# Substitutions at an antibody interface with a Brevundimonas DUF2867 protein

The surface covered by the binder, on a DUF2867 domain-containing protein from Brevundimonas, comprised a helical face, an extended loop bearing acidic residues, and a neighbouring strand that ran into a charged turn. The binder was an antibody Fv.

Target sequence: MAAAVELPIALPHPVLPGADWGDRYGVEGVAGPINARQAFENMVANAPRWIGQLMGLRNAVVRLVGLTSAEIGDFPVLSERADEMVIGFDDRHLDFRLMLRVDPQASGLNRVSIATLIERHNLLGRAYLAAITPFHKRIVARMLGGLAR

Starting Fv sequences: VH: EVQLQESGPSLVKPSQTLSLTCSVTGDSITSAYWSWIRKFPGNKLEYMGYINSKGSPYYHPSLKSRISITRDTSKNQYYLQLNSVTTEDTATYYCARSGLDYWGQGTSVTVSS VL: DIVLTQSPATLSVTPGDSVSLSCRASQSVGIFLHWYQQKSHESPRLLIKYASFLESGIPSRFSGSGSGTDFTLSINSVETEDFGMYFCQQSLYFPKTFGGGTKLEIK

Computed backbone of the complex, before any changes:
């Protein structure tokens, strides 16, 4: 299993031009052929049980701050093509985009990356992001790593 | 604490439009996604669709031609309209927050002549 | 649509028994499988998220296991308030879908 690594991301970003926060993770060595939707589905289908515990714990922490977490299955796919899928939502406290990309590499394998882009609208949005960030980074890195067996 | 309450008619005639209201307290409807679910006689649950925090609706494909989910942010309410009902639409209708962690009490709707 | 098949349809037990309820998905839903209880004339109540995460306020006699296509809800030492309907629900694919339910009833 290859480790996912944090990658650079530049703001402003066209996927969410108002974003004031972003991160990006990638994993290399992913076997193909694979499109963005397949990569997303493989990533989610292979989530280990402890990721569910992290998601539940994240939800509990967010509720203590007086907020709630959105669920991934509730977000529309905002755009989809062979090499890119964007999902997201907008709300009162923050706007959120997740952009999954599949990029071919010289090795004949693929890099799969996830960019997370957020526009925080108020102090509660900033508090929410601060509360979920350690969970988010661990969850994304682990699920990406599962793609490169 | 988030609370949801359904309201609307308990009896609707075939071919008419079923209209239901969900009143939300303890949360703003612009801060989450909001769903409609129904339970048929025989305990079958069906997720009908949701409205997102920006007011865009998303519908179960089998209902898409006759369902409408809308909202009024000033009243903190969201609505279900189901057109051209038949006796097969007889069910208990629930509103719920999209994580399905908070549900209304449910309202029983019978479609009958 | 993802079909969730629950078995058995009815489970008759005496308080104090331990039981397991099954939910099988028509394709993998990963860990995005959730469990609800519904008693007569009540709304569904969320018990477990993400296959195994026990929701706040739910008694520890409830537990969940499984991933992918096969999931189990377990109740250690059933209490009288536990009788009712139990539903699984997947949230990975739109639309969300529910299982047909298992009725837990007194023997």
């Amino acid at each position: 299993m290859a480790a996912a690594v944090e990658l650079p991301i530049a703001l402003p970003h066209p996927v969410l031009p108002g974003a004031d926060w972003g991160d990006r993770y990638g994993v290399e060595g992913v076997a193909g052929p694979i499109n963005a939707r397949q990569a997303f589905e493989n990533m989610v289908a292979n989530a280990p049980r402890w990721i569910g515990q992290l998601m539940g714990l994240r939800n509990a922490v967010v509720r203590l701050v007086g907020l709630t977490s959105a669920e991934i299955g509730d977000f529309p796919v905002l755009s989809e093509r062979a090499d890119e899928m964007v999902i997201g939502f907008d709300d009162r406290h923050l706007d959120f985009r997740l952009m999954l990309r599949v990029d071919p590499q010289a090795s004949g394998l693929n890099r799969v990356s996830i960019a997370t882009l957020i526009e925080r609208h108020n102090l509660l949005g900033r508090a929410y992001l601060a509360a979920i960030t350690p969970f988010h980074k661990r969850i994304v890195a682990r699920m990406l790593g599962g793609l490169a067996r | 604490e988030v609370q949801l309450q359904e309201s609307g008619p308990s009896l609707v005639k075939p071919s008419q439009t079923l209209s239901l209201t969900c009143s939300v307290t303890g949360d703003s409807i612009t801060s989450a996604y909001w769903s409609w679910i129904r339970k048929f006689p025989g305990n079958k649950l069906e997720y009908m669709g949701y409205i997102n925090s920006k007011g865009s609706p998303y519908y179960h494909p089998s209902l898409k031609s006759r369902i409408s989910i809308t909202r009024d942010t000033s009243k903190n309410q969201y609505y279900l309209q189901l057109n051209s009902v038949t006796t097969e639409d007889t069910a208990t209708y629930y509103c719920a927050r999209s994580g399905l962690d908070y549900w209304g009490q449910g309202t029983s709707v019978t479609v009958s002549s | 649509d993802i079909v969730l098949t629950q078995s058995p349809a009815t489970l008759s037990v005496t308080p104090g028994d331990s039981v397991s309820l099954s939910c099988r998905a028509s394709q993998s839903v990963g860990i995005f499988l959730h469990w609800y209880q519904q008693k007569s004339h009540e709304s569904p109540r969320l018990l477990i998220k993400y296959a195994s995460f026990l929701e706040s306020g739910i008694p520890s006699r409830f537990s969940g296991s499984g991933s992918g296509t096969d999931f189990t809800l377990s109740i250690n030492s059933v209490e009288t308030e536990d009788f009712g309907m139990y539903f699984c629900q997947q949230s990975l694919y739109f639309p969300k879908t529910f299982g047909g339910g298992t009725k837990l009833e007194i023997k």

All structures and effects on binding were computed, and none was measured experimentally. Binder residues carry the prefix H: or L: for the heavy or light chain, and target residues have no prefix. Numbering is sequential along each chain and follows no antibody scheme. Each design was made from, and compared with, the best design so far, termed the parent.

## The light chain on the helical face and the flanking heavy-chain loops

With H:Gly99→Tyr + L:Ser52→Glu, predicted binding fell sharply relative to the parent. H:Gly99, in CDR-H3, had lain at the fringe of Glu71 and Asp74, while L:Ser52, in CDR-L2, had hydrogen-bonded to Arg49 and Gln53. The variant could not be placed reliably on the target. The new ring may have crowded the acidic loop, or glutamate may have disrupted the serine's bonds.

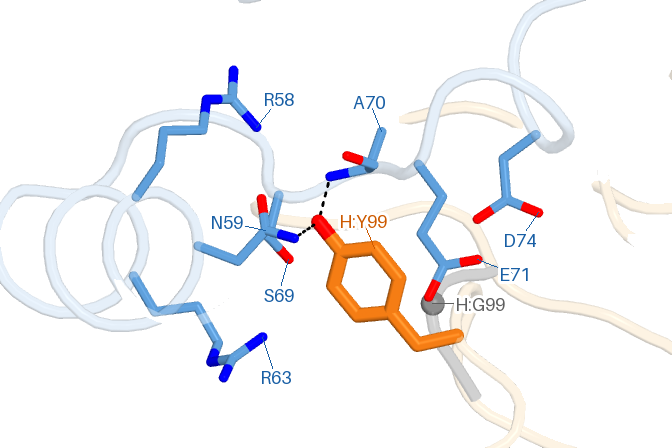
H:Gly99→Tyr near Arg63, Glu71 and Asp74, with the old side chain in gray, the new one in orange and target residues in blue. These views use one predicted model apiece and draw its polar contacts as dashes; the text follows the consensus of the predictions, so the two can differ.

Were L:Phe53→Thr + L:Ser91→Gln adopted, the target was expected to be held far more weakly. L:Phe53 had rested against Gln53, Gly56 and Leu57, and L:Ser91, in CDR-L3, had hydrogen-bonded to Glu71. No dependable model of the complex emerged. A helical glycine leaves a flat patch that threonine would cover less well than a ring, and glutamine may have been too long for the serine's site.

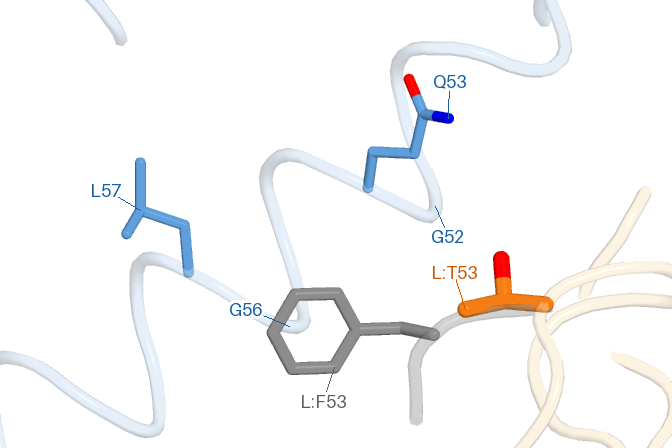
L:Phe53→Thr beside Gly52, Gln53, Gly56 and Leu57.

Benchmarked against the parent, L:Ile31→Lys + L:Phe53→Leu ranked far lower for predicted binding. L:Ile31, in CDR-L1, had contacted Ala47 and Ile51, nonpolar partners poorly suited to a charged lysine. Leucine preserved the hydrophobicity of L:Phe53 but not its flat face. The binding mode was uncertain, and either change could have been responsible.

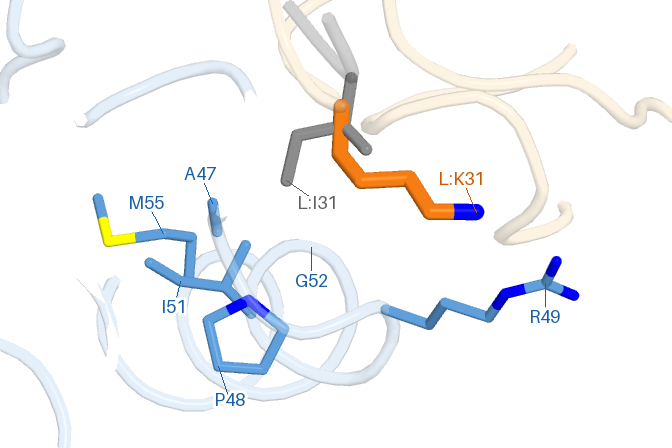
L:Ile31→Lys with Ala47, Arg49, Ile51 and Met55.

Carrying L:Gly30→Tyr + L:Phe53→Tyr, the modelled complex appeared much less stable than that of the parent. L:Gly30 had only grazed Val44 and Ala45, and no trustworthy structure showed where the tyrosines would go. Replacing glycine may have strained CDR-L1, or the hydroxyl added to L:Phe53 may have fitted poorly against the helix.

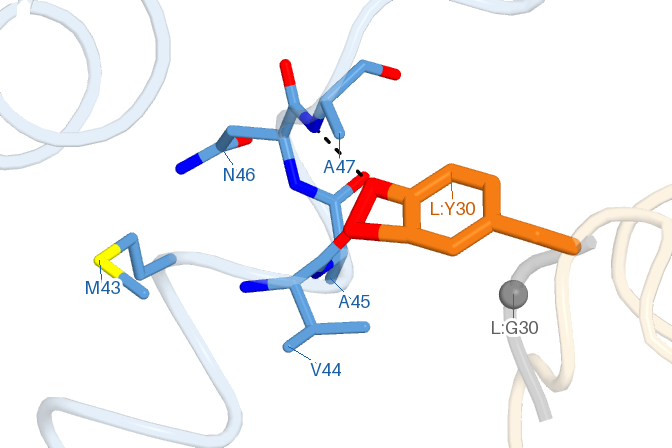
L:Gly30→Tyr alongside Val44, Ala45 and Asn46.

With H:Ser53→Leu + L:Tyr93→Glu, the binder was predicted to attach far less firmly. H:Ser53, in CDR-H2, had hydrogen-bonded to the Asp90 backbone and touched Asp91, while L:Tyr93 had leaned on Glu41. The variant had no well-defined placement, but the chemistry suggested possible causes: a leucine side chain cannot form hydrogen bonds, and glutamate would bring a like charge toward Glu41.

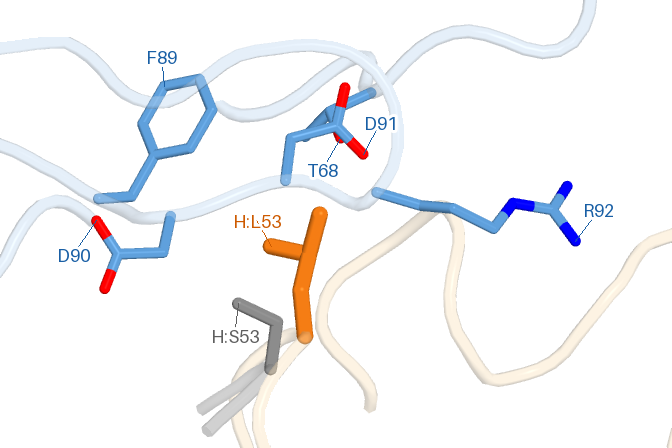
H:Ser53→Leu next to Phe89, Asp90, Asp91 and Arg92.

## The acidic loop and its margins

Relative to the parent, H:Ser31→Asp + L:Tyr93→Asn gave a roughly equivalent predicted binder. H:Ser31, in CDR-H1, had scarcely reached the charged turn, whereas aspartate formed a salt bridge with Arg92 and a hydrogen bond with His93. L:Asn93 gave up the tyrosine's contact with Glu41 and found no steady partner, while L:Lys96 gained packing against Glu71. Gains and losses may have cancelled, and the starting Fv remained the parent.

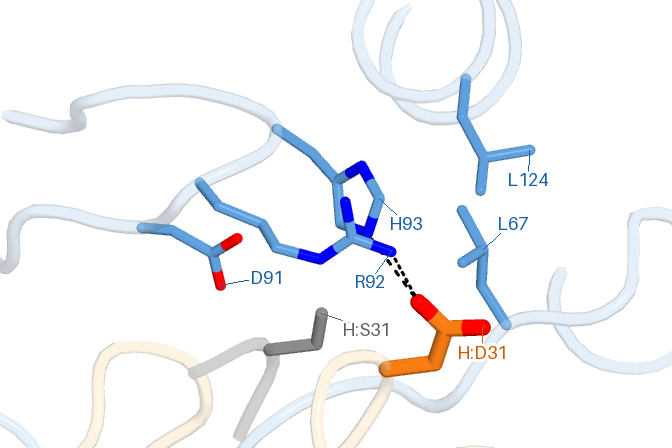
H:Ser31→Asp with Asp91, Arg92 and His93.

Once L:Ile31→Leu + L:Ser91→Gly was introduced, binding was expected to increase. L:Leu31 retained Ala47 and Ile51 and also reached Arg49 and Met55, suggesting that branching farther from the backbone suited this patch. L:Gly91 exchanged the serine's hydrogen bond to Glu71 for a main-chain bond to the Gly73 backbone. The contributions were not separated, and this design became the parent.

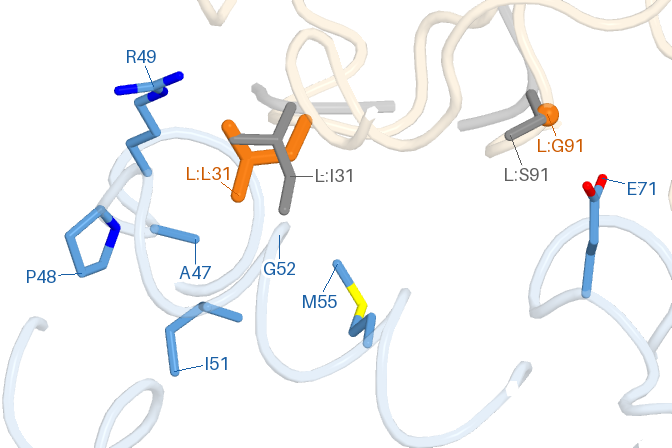
L:Ile31→Leu + L:Ser91→Gly among Ala47, Arg49, Ile51, Met55 and Glu71.

Were H:Tyr33→Phe + H:Asp101→Trp adopted, the target was predicted to be held about as tightly. H:Tyr33 had packed against Ala70 and Asp74, and H:Asp101, in CDR-H3, had formed a salt bridge with Arg63. The binder now sat differently, with H:Phe33 against Pro76, Val77 and Leu78, and H:Trp101 hydrogen-bonded to Glu71 and lying against Glu71 and Gly73. The tie thus compared different binding modes and said little about either substitution in the original one. The parent was kept.

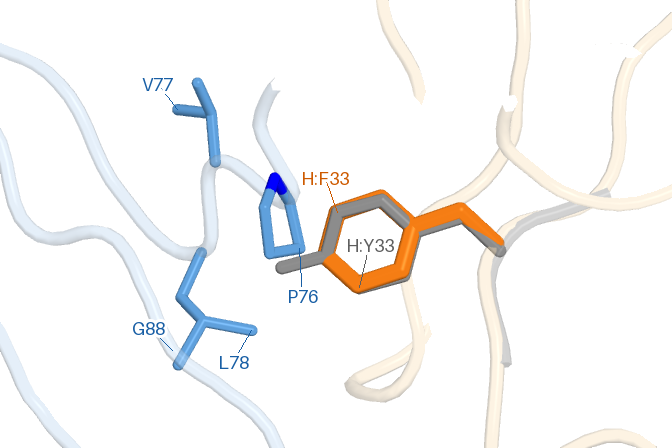
H:Tyr33→Phe near Pro76, Val77 and Leu78, with the old binder superposed on the new pose.

Benchmarked against the parent, H:Tyr33→Met + H:Lys54→Gly ranked about equally for computed binding. Methionine preserved the contacts with Ala70 and Asp74 and added Phe89. H:Lys54 had stretched along Asp90, Asp91 and Arg92, whereas glycine offered a backbone hydrogen bond to Asp91. L:His34 also came to rest against Glu71. The new contacts plausibly offset the lost lysine packing, and neither substitution was retained.

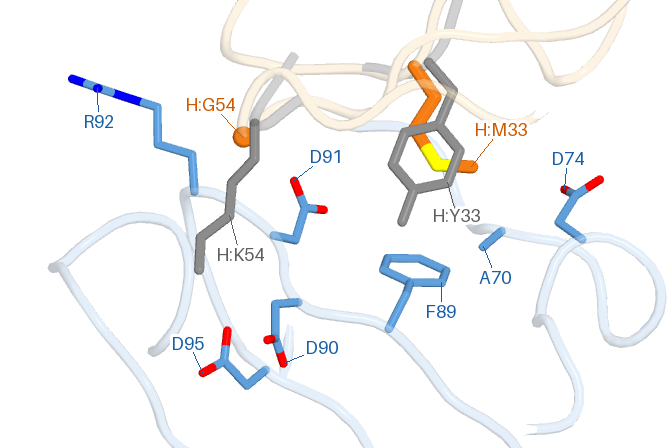
H:Tyr33→Met + H:Lys54→Gly with Ala70, Asp74, Phe89 and Asp91.

Carrying H:Tyr58→Leu + H:Gly99→Asn, the modelled complex appeared more stable than that of the parent. The contacts did not readily explain this. H:Tyr58 had packed against Pro76, which leucine only brushed, and H:Asn99 traded the glycine's marginal contact with Glu71 for equally faint ones with Arg63, Thr68 and Ser69. L:His34 gained packing against Glu71, but had also done so in the preceding, neutral design. Both substitutions passed into the new parent.

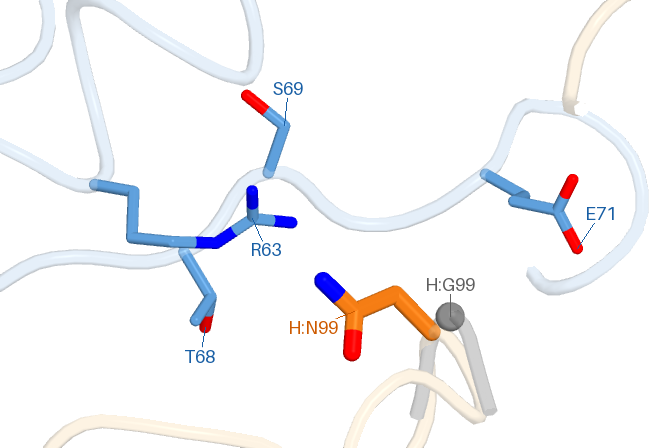
H:Gly99→Asn beside Arg63, Thr68, Ser69 and Glu71.

## Aromatic side chains across the interface

With L:Phe32→Tyr + L:Phe53→Asn, the binder was expected to attach less firmly. L:Phe32 had contacted Val44, Met55 and Ile72, and tyrosine lost Val44, perhaps because its hydroxyl was ill suited to this nonpolar cluster. L:Asn53 hydrogen-bonded to the Gly52 backbone but surrendered the ring's packing along the helix. The bond from L:Ser52 to Gln53 also disappeared, and the parent stood.

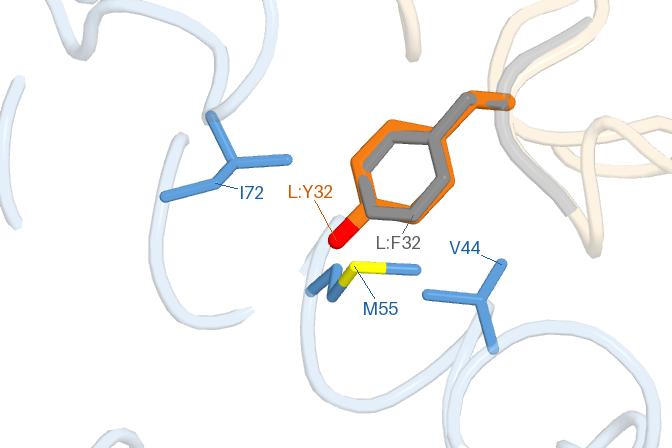
L:Phe32→Tyr with Val44, Met55 and Ile72.

Relative to the parent, H:Tyr50→Leu + H:Arg97→Asn made the Fv a better predicted binder. H:Leu50, in CDR-H2, lost the tyrosine's hydrogen bond to the Asp74 backbone but still packed against that residue and reached Phe89. Nearby, H:Tyr33 settled against Asp74, H:Ser56 against Phe89 and H:Leu58 against Pro76. H:Arg97 had rested on Thr68 with its positive charge close to Arg63, whereas the neutral asparagine only skimmed Thr68. Relief of repulsion and closer seating of the heavy chain may both have helped, and this design became the parent.

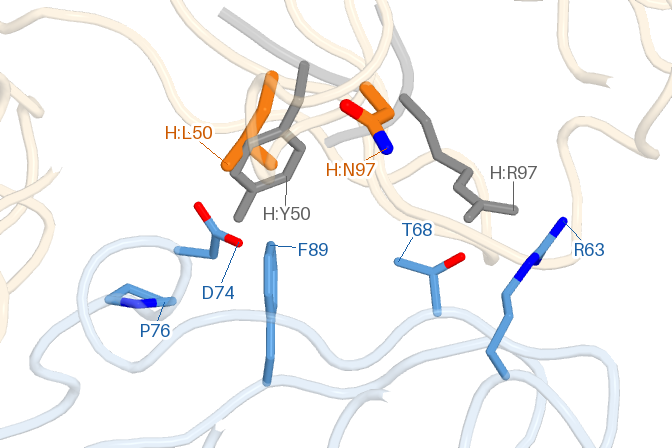
H:Tyr50→Leu + H:Arg97→Asn among Arg63, Thr68, Asp74, Pro76 and Phe89.

Once L:Phe32→Val + L:Gly91→Tyr was introduced, predicted binding decreased greatly. L:Phe32 had spanned Val44, Met55, Glu71 and Ile72, but valine hardly reached even Val44. L:Tyr91 kept the backbone bond to Gly73, which therefore did not require glycine, and lay against Glu71. L:His34 lost its hydrogen bond to Glu71, L:Leu31 left Ile51, and H:Ser53 switched its bond from Arg92 to Asp91. New contacts from H:Lys54 to Arg92 and L:Gln27 to Glu41 apparently could not compensate for the vacated hydrophobic cluster or the bulk added beside it.

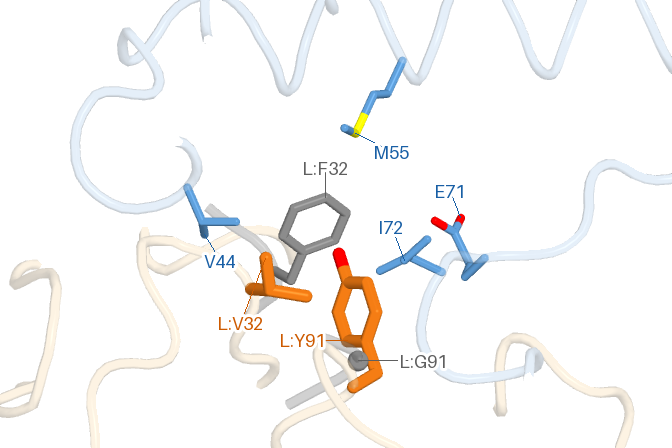
L:Phe32→Val + L:Gly91→Tyr with Val44, Met55, Glu71 and Ile72.

Were H:Ser98→Gly + L:Phe32→Tyr adopted, the target was expected to be held much more weakly. No reliable arrangement was obtained. Glycine removed the serine that had hydrogen-bonded to Asp74 and may have loosened CDR-H3, while tyrosine again added a hydroxyl to the ring facing Val44, Met55 and Ile72. The loss exceeded that of the earlier L:Tyr32 design, but both the parent and the accompanying substitution differed.

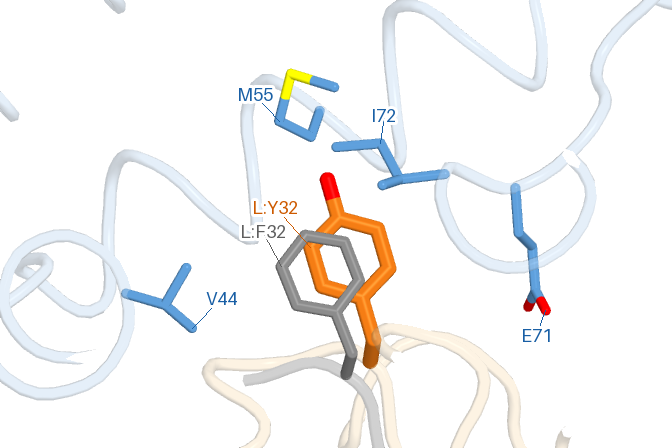
L:Phe32→Tyr beside Val44, Met55, Glu71 and Ile72.

## CDR-H2 at the charged turn, with CDR-L2 and CDR-L3

Benchmarked against the parent, H:Ser53→Arg + L:Lys96→Tyr ranked far lower for predicted binding. In this parent, H:Ser53 hydrogen-bonded to the Arg92 backbone, and L:Lys96 formed salt bridges with Glu71 and Asp74. The variant's position was unresolved. Arginine might have been crowded or repelled near Arg92, and tyrosine could not supply the charge that complemented the acidic loop.

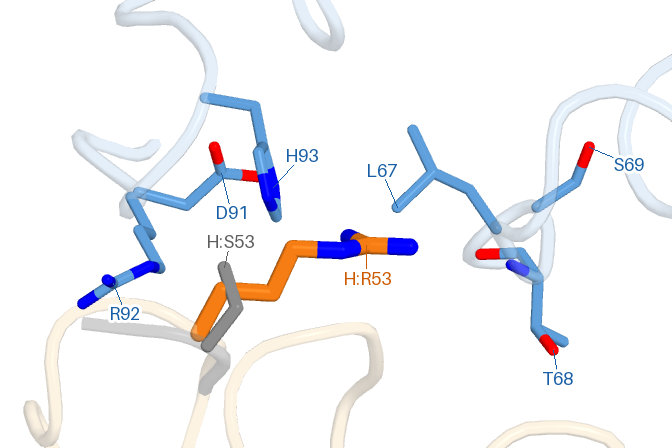
H:Ser53→Arg near Thr68, Asp91, Arg92 and His93, with the variant superposed on the earlier design's pose.

Carrying H:Ser53→Leu + L:Tyr50→Met, the complex was computed to be far less stable than that of the parent. L:Tyr50 had lain across Gly52, Met55 and Gly56 and hydrogen-bonded to Asn59. Methionine offered neither a flat ring nor a hydroxyl, and leucine lacked the serine's hydroxyl at the turn. Without a credible model of the complex, both explanations remained inferences.

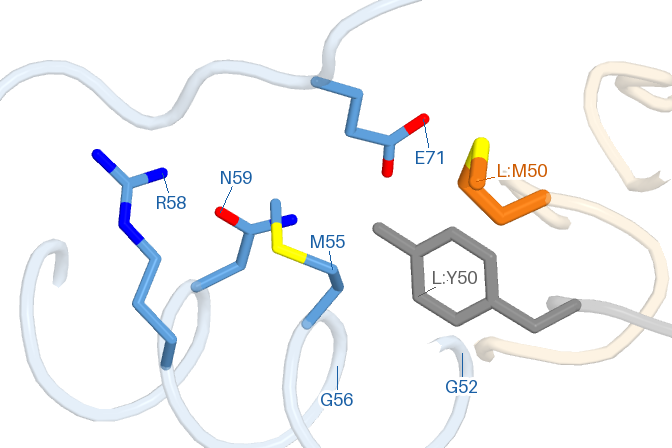
L:Tyr50→Met with Gly52, Met55, Gly56 and Asn59.

With H:Ser53→Trp + L:Phe94→Leu, the binder was predicted to attach much less firmly. Tryptophan rested against Asp90 in place of the serine's bond to the Arg92 backbone. H:Thr30 lost contact with Arg92, and H:Tyr33 lost its packing and hydrogen bond with Asp91. L:Leu94, like the phenylalanine, made only glancing contact with Gly73. Disruption at the turn seemed the likelier cause, although it was not isolated, and the parent was retained.

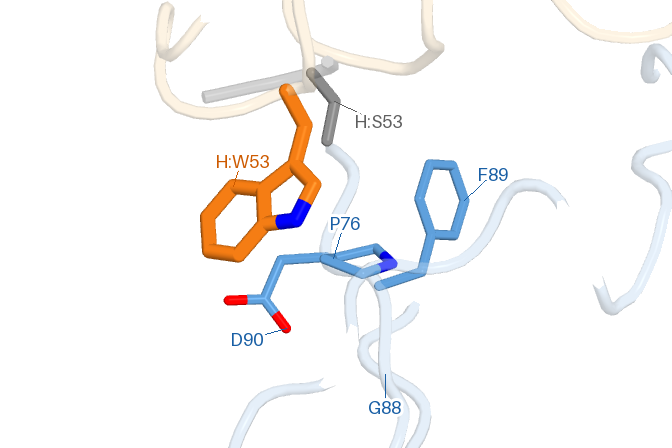
H:Ser53→Trp near Gly88, Phe89 and Asp90, with the old binder superposed on the new pose.

## The interface as a whole

The best design overall carried H:Tyr50→Leu + H:Tyr58→Leu + H:Arg97→Asn + H:Gly99→Asn + L:Ile31→Leu + L:Ser91→Gly. It ranked far above the starting Fv for predicted binding, and its interface was modelled with confidence.

Final Fv sequences: VH: EVQLQESGPSLVKPSQTLSLTCSVTGDSITSAYWSWIRKFPGNKLEYMGLINSKGSPLYHPSLKSRISITRDTSKNQYYLQLNSVTTEDTATYYCANSNLDYWGQGTSVTVSS VL: DIVLTQSPATLSVTPGDSVSLSCRASQSVGLFLHWYQQKSHESPRLLIKYASFLESGIPSRFSGSGSGTDFTLSINSVETEDFGMYFCQQGLYFPKTFGGGTKLEIK

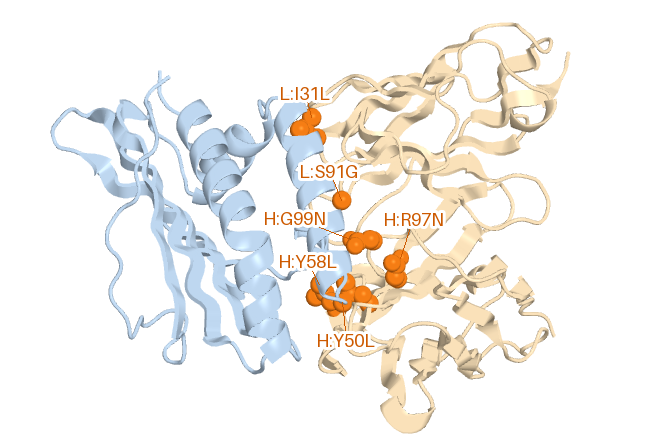
The whole final complex, with the target in pale blue, the binder in pale orange and side chains that differ from the start as orange spheres.

On the helical face, the predictions favored hydrophobic coverage: L:Leu31 against Ala47 and Ile51, L:Phe32 on Val44, Met55 and Ile72, and the flat rings of L:Tyr50 and L:Phe53 over the helical glycines. At the acidic loop they favored complementary charge and hydrogen bonding, with L:Lys96 bridging Glu71 and Asp74, L:His34 bonded to Glu71, H:Ser98 to Asp74, and the compact L:Gly91 meeting the Gly73 backbone. Leucines at H:50 and H:58 suited Phe89 and Pro76. Neutral asparagines at H:97 and H:99 suited the region around Arg63 and Thr68, with H:Asn99 bonded to the Ser69 backbone in the final model. At the charged turn, the small, polar H:Ser53 was preferred.

The predictions disfavored designs with larger side chains at H:53, tyrosine at H:99 or L:30, glutamine or tyrosine at L:91, or any tested replacement of the rings at L:32, L:50 and L:53. They also argued against placing charge on the nonpolar patch, bringing like charges together, or removing the charge of L:Lys96. Because substitutions were always made in pairs, each preference remained an inference, best supported at H:53, L:32 and L:53, where several designs agreed.